# Side-chain replacements in a nanobody against YmcA

The target is the cell fate regulator YmcA from Kurthia.

Target sequence: MPERFSNEDIKRKAQQIAAQIEQSEEVAFFKRAEAQLNNNKKVQKKIAEIKLLQKQAVNLQHYGKYAAQHEVEAKIDALQQEIDDMPIVDQFKGVHKDVNELLQLVAKTMADHLEK

Starting nanobody, numbered sequentially along the chain: EVQLVESGGGLVKPGGSLRLSCAASGFTFSIYLMAWFRQAPGKEREFVSAIDDDGLAAYADSVKGRFTISRDNAKNSLYLQMNSLRAEDTAVYYCAAVFFGSLRQDRASFYLYWGQGTLVTVSS

Predicted complex (target, then binder):
């Protein structure tokens, strides 16, 4: 005779499967997006410029050139904003959240359907 | 799964030293900006130090000269050497990570990944 499972057992198993999929898919998405962004020449160029400006800001602070230091720091902040506003960077920062939300919706939909 | 796991916290007398560690997994550690934050009871989480993927570091004024951040990319590990500890250094210390950050990123909301924290108590 085939084994019978309660609705509670089926719901629990569906949630376990969804959680395993979520963890695997999130890591895979992050690794793929990570590699794409690390190879993005526009992003890497802006990061390199930020690093150069940061060294200049440290030097200006060391010599007490605080007004010039603040000007350089404003350039750093502007470049950081340019990076954060790039669609590919914004997508990377949202990938984990969006994938997690989608997988949780799938798990909830499966669980609700089984409960009838 | 992305994990950041802090260790090395404990009880130490003022003037003492402590070394914190953070073990990382689930992301490409070597390309991330890594940071330490701390949260004292009743206070908001505050920036302590950050280190970029090239090893350039920044420090909060309150810890500059006493704390040293470092990283070992081969071991996927972040460290904080804390010397000349004071009572005001008492806090839960957190490891944090972000991709595409500058060393000016001193707000917690910028960081994507967080550890669970390790408690440091500086008391007579």
């Amino acid at each position: 005779m085939p084994e019978r499972f309660s609705n509670e057992d089926i719901k629990r198993k569906a949630q376990q499967i969804a959680a395993q999929i979520e963890q695997s898919e999130e890591v895979a998405f992050f690794k793929r997006a990570e590699a794409q962004l690390n190879n993005n020449k526009k992003v890497q160029k802006k990061i390199a410029e930020i690093k150069l400006l940061q060294k200049q800001a440290v030097n200006l602070q060391h010599y007490g050139k605080y007004a010039a230091q603040h000007e350089v720091e404003a350039k750093i902040d502007a470049l950081q904003q340019e990076i954060d506003d790039m669609p590919i960077v914004d997508q990377f920062k949202g990938v984990h959240k969006d994938v997690n939300e989608l997988l949780q919706l799938v798990a909830k939909t499966m669980a609700d359907h089984l409960e009838k | 799964e992305v994990q950041l796991v802090e260790s090395g916290g404990g009880l130490v007398k003022p003037g003492g030293s402590l070394r914190l560690s953070c073990a990382a997994s689930g992301f490409t550690f070597s390309i991330y900006l890594m940071a330490w934050f701390r949260q004292a009871p009743g206070k908001e989480r505050e920036f302590v130090s950050a280190i970029d993927d090239d090893g350039l570091a920044a420090y909060a004024d309150s810890v500059k000269g006493r704390f040293t951040i470092s990283r070992d990319n081969a071991k996927n590990s972040l460290y904080l050497q804390m010397n000349s500890l004071r009572a005001e250094d008492t806090a839960v210390y957190y490891c944090a990570a972000v991709f595409f950050g500058s060393l000016r990123q001193d707000r917690a909301s910028f960081y994507l990944y967080w550890g669970q924290g390790t408690l440091v108590t500086v008391s007579s």

Every structure and every effect on binding described here is predicted by computation, not measured.

## Round 1: D52E and D54E

Two aspartates in the binder's CDR2 each grow by one methylene. D52 has no steady target contact, while D54 rests against target K51 and forms a salt bridge with it.

The modelled interaction gets stronger, and both replacements enter the parent sequence, the best design so far. E54 keeps both contacts with K51, and E52 grazes target K51 and Q54. Longer acids may reach the lysine more comfortably, though neither replacement can be credited alone.

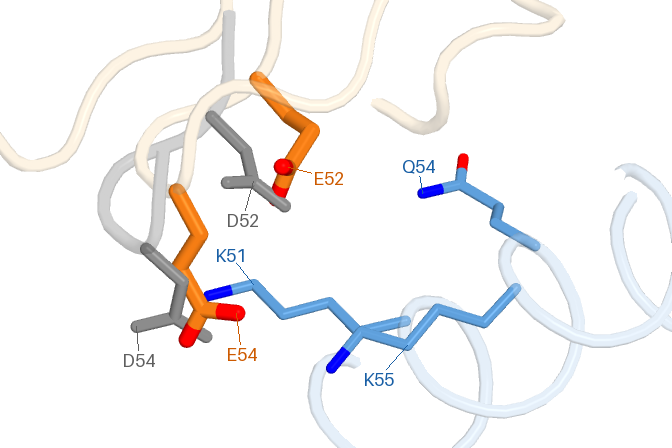
D52E and D54E near target K51, Q54 and K55, with old side chains in gray, new ones in orange and target residues in blue. In every panel, a dashed line is a polar contact in that particular model; the text counts only contacts that most of the models share.

## Round 2: D53Y and R104L

Binder D53 forms a salt bridge with target K51. R104, in CDR3, lies along target E73, I76 and D77 and pairs with both acids.

The modelled interaction becomes much weaker, and the parent sequence stays. The variant has no reliable pose. Removing charge pairs from two loops at once is a plausible cause, but the share of each is unknown.

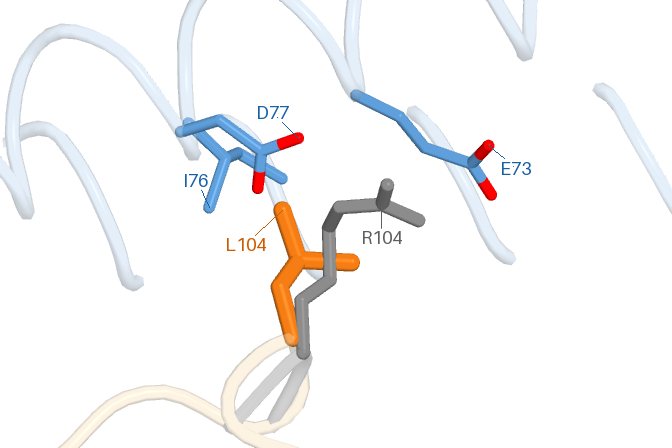
R104L laid onto the parent's pose, with target E73, I76 and D77.

## Round 3: S102R and R104G

These replacements move the arginine two places back along CDR3. Binder S102 has a backbone hydrogen bond with target Q80, and R104 pairs with target E73 and D77.

The result is a far weaker modelled interaction, with no dependable placement of the binder. An arginine at 102 apparently cannot stand in for the one at 104, although crowding at 102 or a loop loosened by glycine could also be responsible.

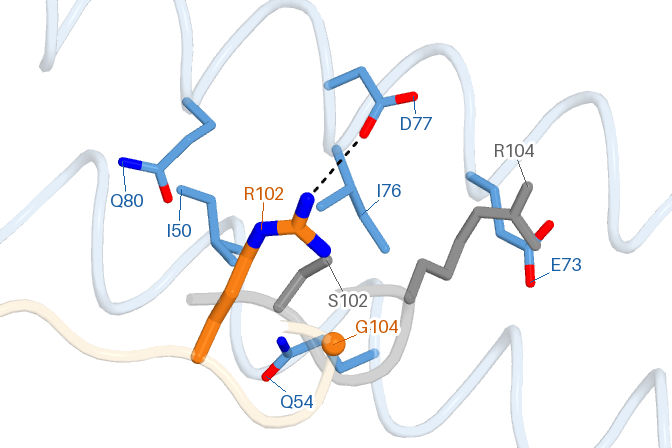
S102R and R104G with target I50, Q54, E73, I76, D77 and Q80.

## Round 4: F100L

Binder F100, in CDR3, sits against a hydrophobic patch formed by target L37, V43, I47 and I83, and has a backbone hydrogen bond with Q80.

Leucine makes the modelled interaction much stronger and joins the parent sequence. L100 keeps the hydrogen bond and the contacts with L37, V43 and I47, but trades I83 for target V89. The smaller, branched side chain probably fits among these aliphatic residues better than a flat, rigid ring.

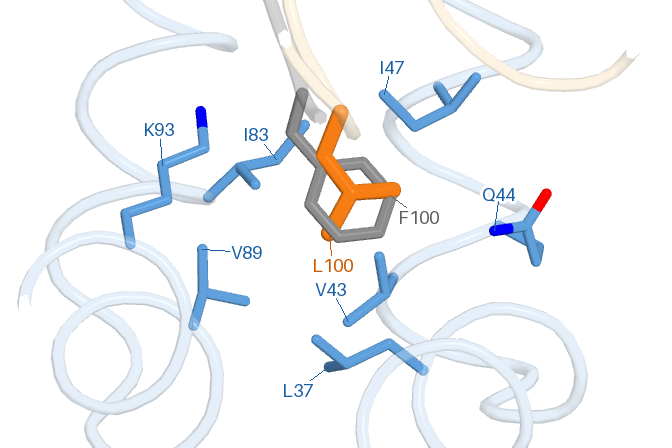
F100L with target L37, V43, Q44, I47, I83, V89 and K93.

## Round 5: I31T and V98N

Two hydrophobic binder residues turn polar. I31, in CDR1, leans on target E34 and N38, and V98, in CDR3, just brushes target K93.

The modelled interaction weakens sharply, and the pair is dropped. T31 only skims N38, and N98 has no steady partner. Binder F99 loses its packing against E34 and L100 its backbone hydrogen bond with target Q80, while R104 gains packing against target D77. These scattered changes suggest that CDR3 sits differently.

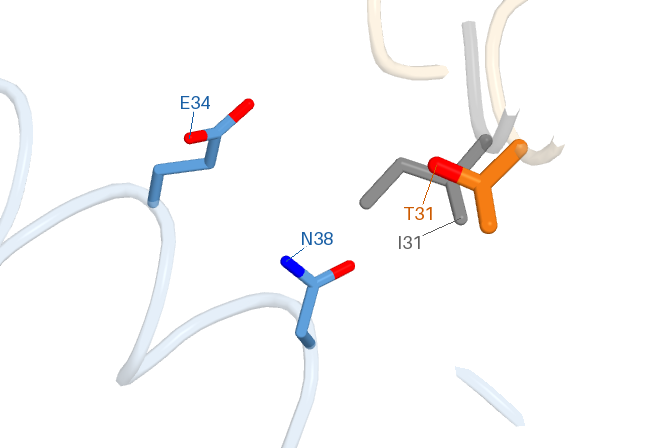
I31T with target E34 and N38.

## Round 6: I31T and D106I

Binder I31, which contacts target E34 and N38, again becomes threonine. This time D106, a CDR3 residue with no steady target contact, also becomes isoleucine.

The modelled interaction is weaker than that of the parent sequence. T31 hardly reaches N38, and binder T28 loses its backbone hydrogen bond with E34. Binder Y113 gains a hydrogen bond to target H96, but binder E1 comes near the like charge of target E22. A looser CDR1 may account for the decline.

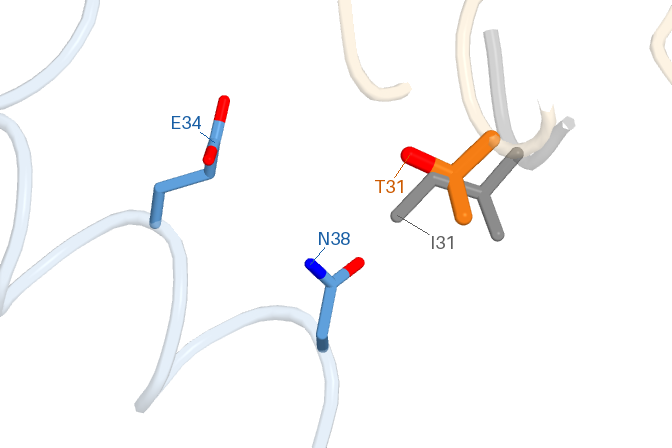
I31T beside target E34 and N38.

## Round 7: R107K and A108E

One replacement in CDR3 keeps a positive charge and the other adds a negative one. Neither R107 nor A108 is in steady contact with the target.

The modelled interaction is essentially unchanged, so the parent sequence is kept. K107 and E108 find no partners either, which suggests that these positions lie outside the interface.

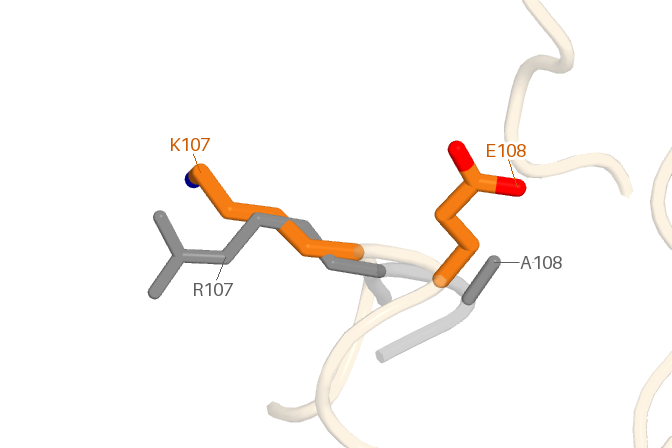
R107K and A108E, with no target residue close enough to draw.

## Round 8: V98D and L103S

Binder V98 makes only glancing contact with target K93. L103, further along CDR3, rests on target Q54 and shares a backbone hydrogen bond with it.

A much weaker modelled interaction follows, and no trustworthy pose emerges. Any attraction between the new aspartate and K93 seems insufficient. A charge at the base of CDR3 may disturb the loop, serine may leave a gap beside Q54, or both.

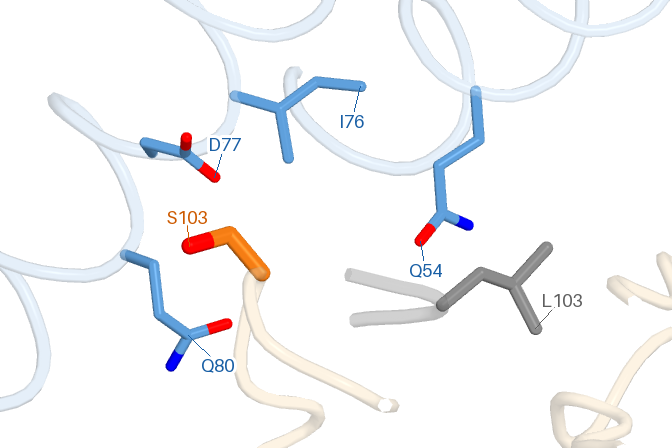
L103S laid onto the parent's pose, with target Q54, I76, D77 and Q80.

## Round 9: I31T

Threonine now replaces binder I31, the neighbor of target E34 and N38, with no accompanying change.

The modelled interaction gets weaker. T31 retains just a light touch on N38, and binder T28 again loses its backbone hydrogen bond with E34. The larger nonpolar surface of isoleucine probably helps seat CDR1 on the helix. This replacement is enough to explain round 6, and the steeper fall in round 5 points to an added cost from V98N.

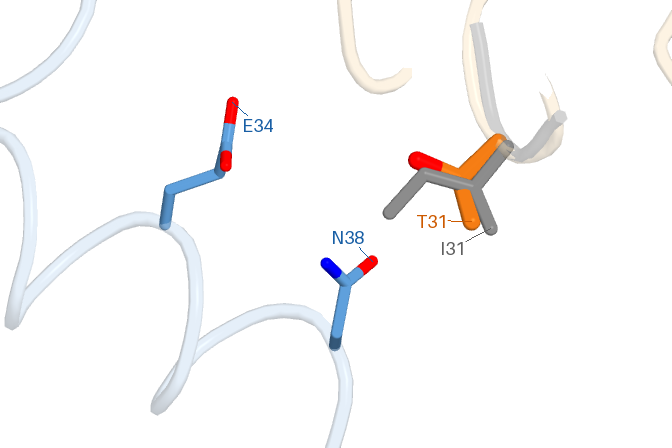
I31T next to target E34 and N38.

## Round 10: Q105G

Binder Q105 lies against target Q80, and glycine removes its side chain entirely.

The strength of the modelled interaction stays about level, and the parent sequence keeps Q105. G105 has no steady target contact, so the glutamine's packing appears to contribute little. A contact seen in a structure need not be an important one.

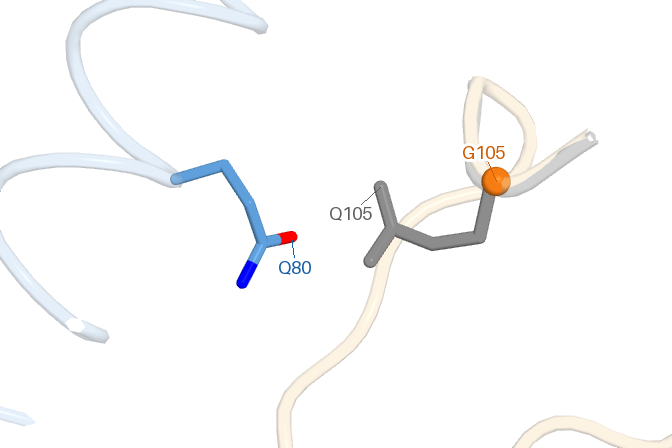
Q105G with target Q80.

## Round 11: A108E

Binder A108, which has no lasting contact with the target, becomes glutamate on its own.

This leaves the modelled interaction much as it was, and the replacement is not carried forward. E108 also lacks a partner, so its charge is probably too far from the target to matter.

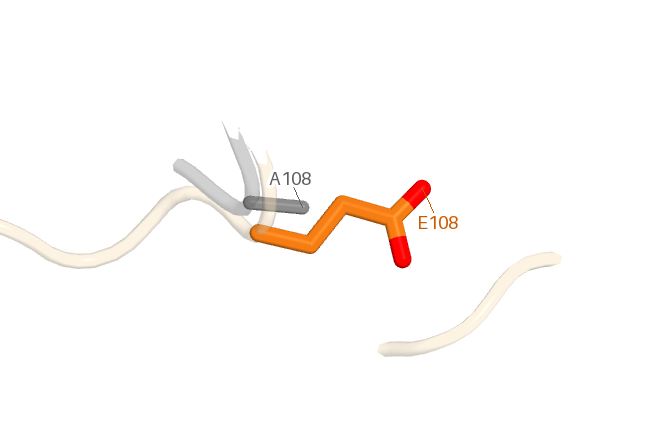
A108E, with no target residue near enough to show.

## Round 12: L112W

Binder L112, near the end of CDR3, sits against target F92. Tryptophan puts a much larger ring system there.

The modelled interaction gets far weaker, and the pose shifts. W112 touches target F30, E34 and F92. Binder G26 gains a backbone hydrogen bond with target K31, and binder R104 and Y113 gain packing against target D77 and F30, respectively. However, binder T28 loses its hydrogen bonding to E34, and I31 loses its packing there. The indole seems to displace CDR1 from E34, at a cost the new contacts do not repay.

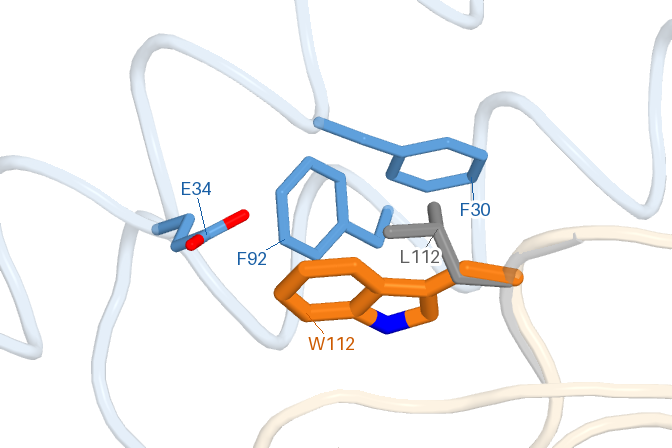
L112W with target F30, E34 and F92, the old binder laid onto the new pose.

## Round 13: R107K

Lysine alone replaces binder R107, which has no steady partner on the target.

There is no appreciable change in the modelled interaction, and R107 is retained. K107 likewise stays clear of the target. Together with round 11, this indicates that round 7 combines two neutral replacements, with no hidden gain cancelling a loss.

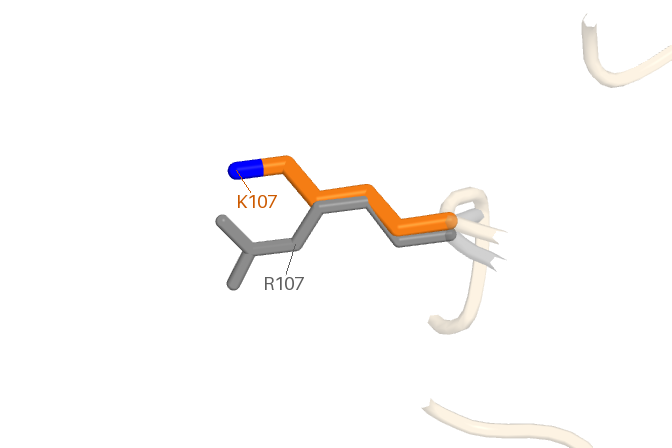
R107K, with no target residue within drawing range.

## Round 14: S102T and L103I

Binder S102 has a backbone hydrogen bond with target Q80. L103 has one with target Q54 and also packs against it. Both replacements keep the chemical class of the side chain.

The modelled interaction weakens greatly, and the binder cannot be placed with confidence. Threonine and isoleucine both branch at the beta carbon, next to the backbone. That bulk may disfavor the loop shape these hydrogen bonds need, though either replacement could dominate.

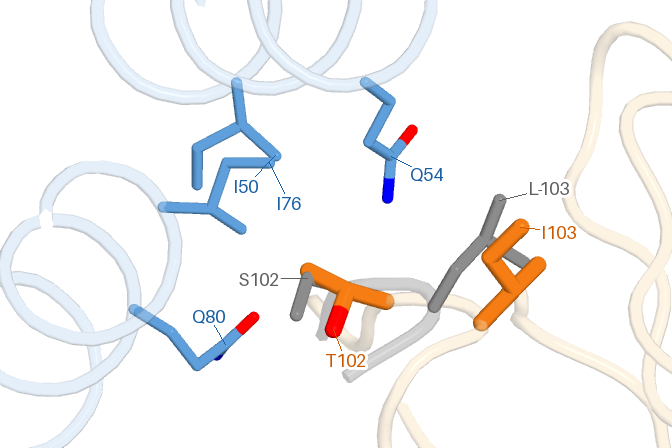
S102T and L103I with target I50, Q54, I76 and Q80.

## Round 15: D53E and E54K

Binder D53 and E54 both form salt bridges with target K51, and E54 also lies against it. The first acid is lengthened and the second has its charge reversed.

The pair weakens the modelled interaction. E53 keeps its salt bridge and binder E52 gains one with K51, but K54 makes no steady contact. The target lysine probably repels K54, and the neighboring acids seem to compensate only in part.

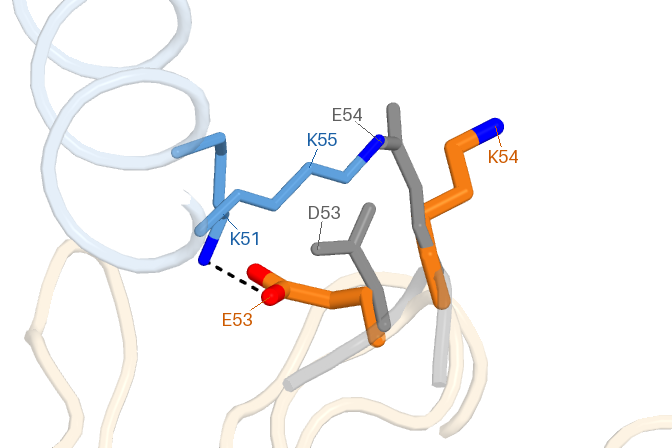
D53E and E54K with target K51 and K55.

## Round 16: Q105Y

Tyrosine takes the place of binder Q105, which rests on target Q80.

The modelled interaction comes out much weaker, without a reliable pose from which to read contacts. Because glycine is tolerated here, losing glutamine is an unlikely cause. More probably, the aromatic ring is too large for the available space or distorts the loop.

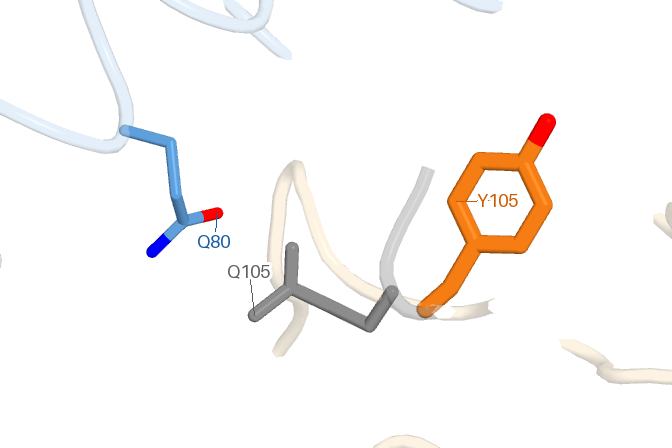
Q105Y laid onto the parent's pose, with target Q80.

## Round 17: E54D and A108P

Binder E54, which packs and pairs with target K51, returns to aspartate. A108, with no steady target contact, becomes proline.

Together they make the modelled interaction far weaker and leave the pose uncertain. Aspartate at 54 pairs with K51 in the starting design, so proline is the likelier culprit, although it is not tested alone. Position 108 accepts glutamate, but proline restricts the backbone and could reshape CDR3.

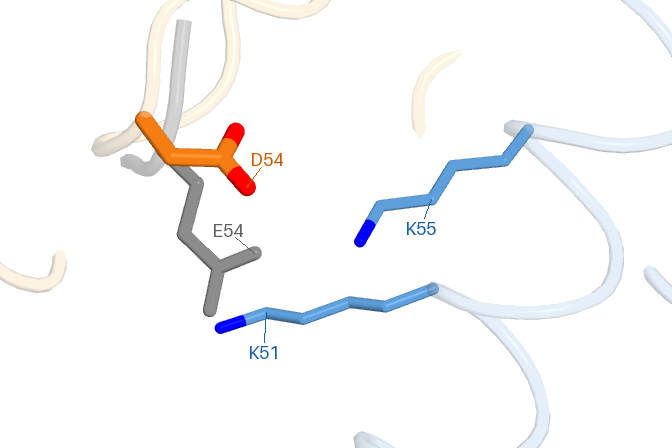
E54D laid onto the parent's pose, with target K51 and K55.

## Round 18: E54Y

A neutral aromatic side chain replaces binder E54, a salt-bridge partner of target K51.

The modelled interaction is much weaker, and no convincing pose is found. Loss of the charge pair probably contributes, yet the lysine variant in round 15 also loses it and suffers less. The ring's bulk may add a penalty, or the neighboring acids may compensate less well here.

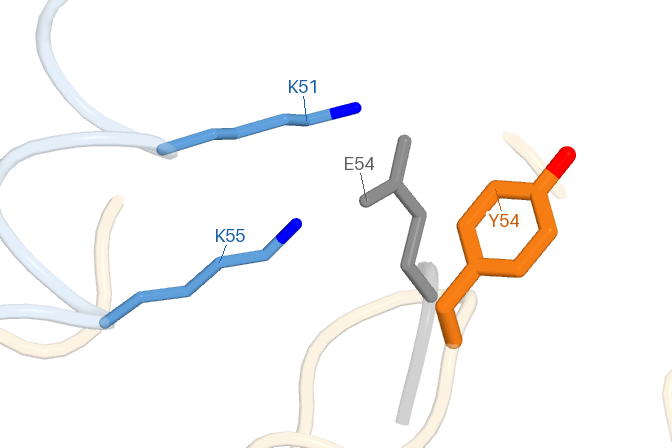
E54Y laid onto the parent's pose, with target K51 and K55.

## Round 19: I31H and L112Y

Rings replace two aliphatic binder residues: I31, which contacts target E34 and N38, and L112, which contacts target F92.

The modelled interaction weakens by a wide margin. H31 only grazes E34, and Y112 lies against target K93 instead of F92. Binder T28 and Y32 both lose their hydrogen bonding to E34. As in round 12, a large ring at 112 coincides with CDR1 losing its hold on E34, though H31 may share the blame.

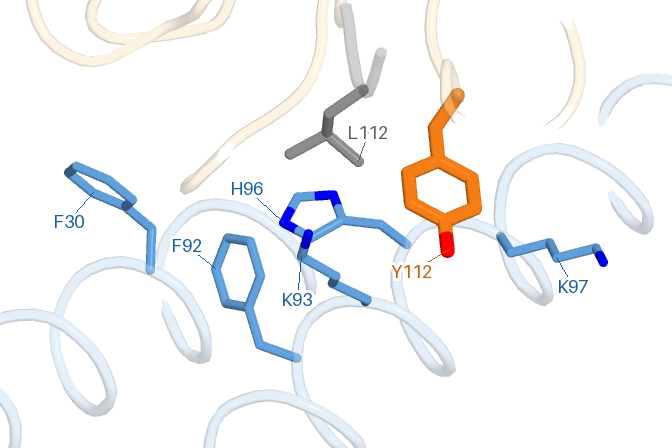
L112Y with target F30, F92, K93, H96 and K97.

## The final design: D52E, D54E and F100L

The best design is the parent sequence established in round 4. Its modelled interaction is much stronger than that of the starting nanobody, and its interface is predicted with moderate confidence.

Final sequence: EVQLVESGGGLVKPGGSLRLSCAASGFTFSIYLMAWFRQAPGKEREFVSAIEDEGLAAYADSVKGRFTISRDNAKNSLYLQMNSLRAEDTAVYYCAAVFLGSLRQDRASFYLYWGQGTLVTVSS

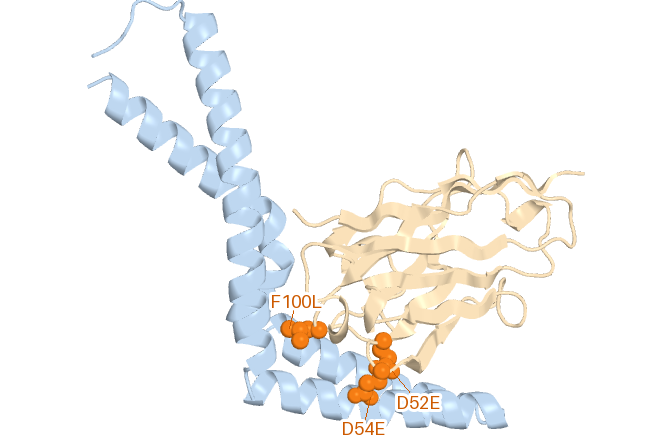
The whole final complex, with the target in pale blue, the binder in pale orange and the side chains from D52E, D54E and F100L as orange spheres.

## What YmcA wants from a binder

The predictions favor a hydrophobic center flanked by polar anchors. At binder position 100, leucine suits the patch of target L37, V43, I47 and V89 better than phenylalanine. Nearby, binder F99 and L112 contact target F92. In CDR1, T28 and Y32 hydrogen-bond to target E34, apparently helped by isoleucine at 31.

Charge pairing is favored at two sites. Binder acids at 53 and 54 engage target K51, with glutamates at 52 and 54 together outperforming aspartates. Binder R104 engages target E73 and D77, although it is only ever replaced alongside another residue. Beside it, S102 and L103 make backbone hydrogen bonds with target Q80 and Q54.

The predictions disfavor tyrosine at binder positions 54 and 105, tryptophan at 112 and threonine at 31. Paired replacements also caution against lysine at 54, asparagine or aspartate at 98, beta branching at 102 and 103, and proline at 108. The room for variation lies in glycine at 105, lysine at 107 and glutamate at 108, each of which leaves predicted binding about the same.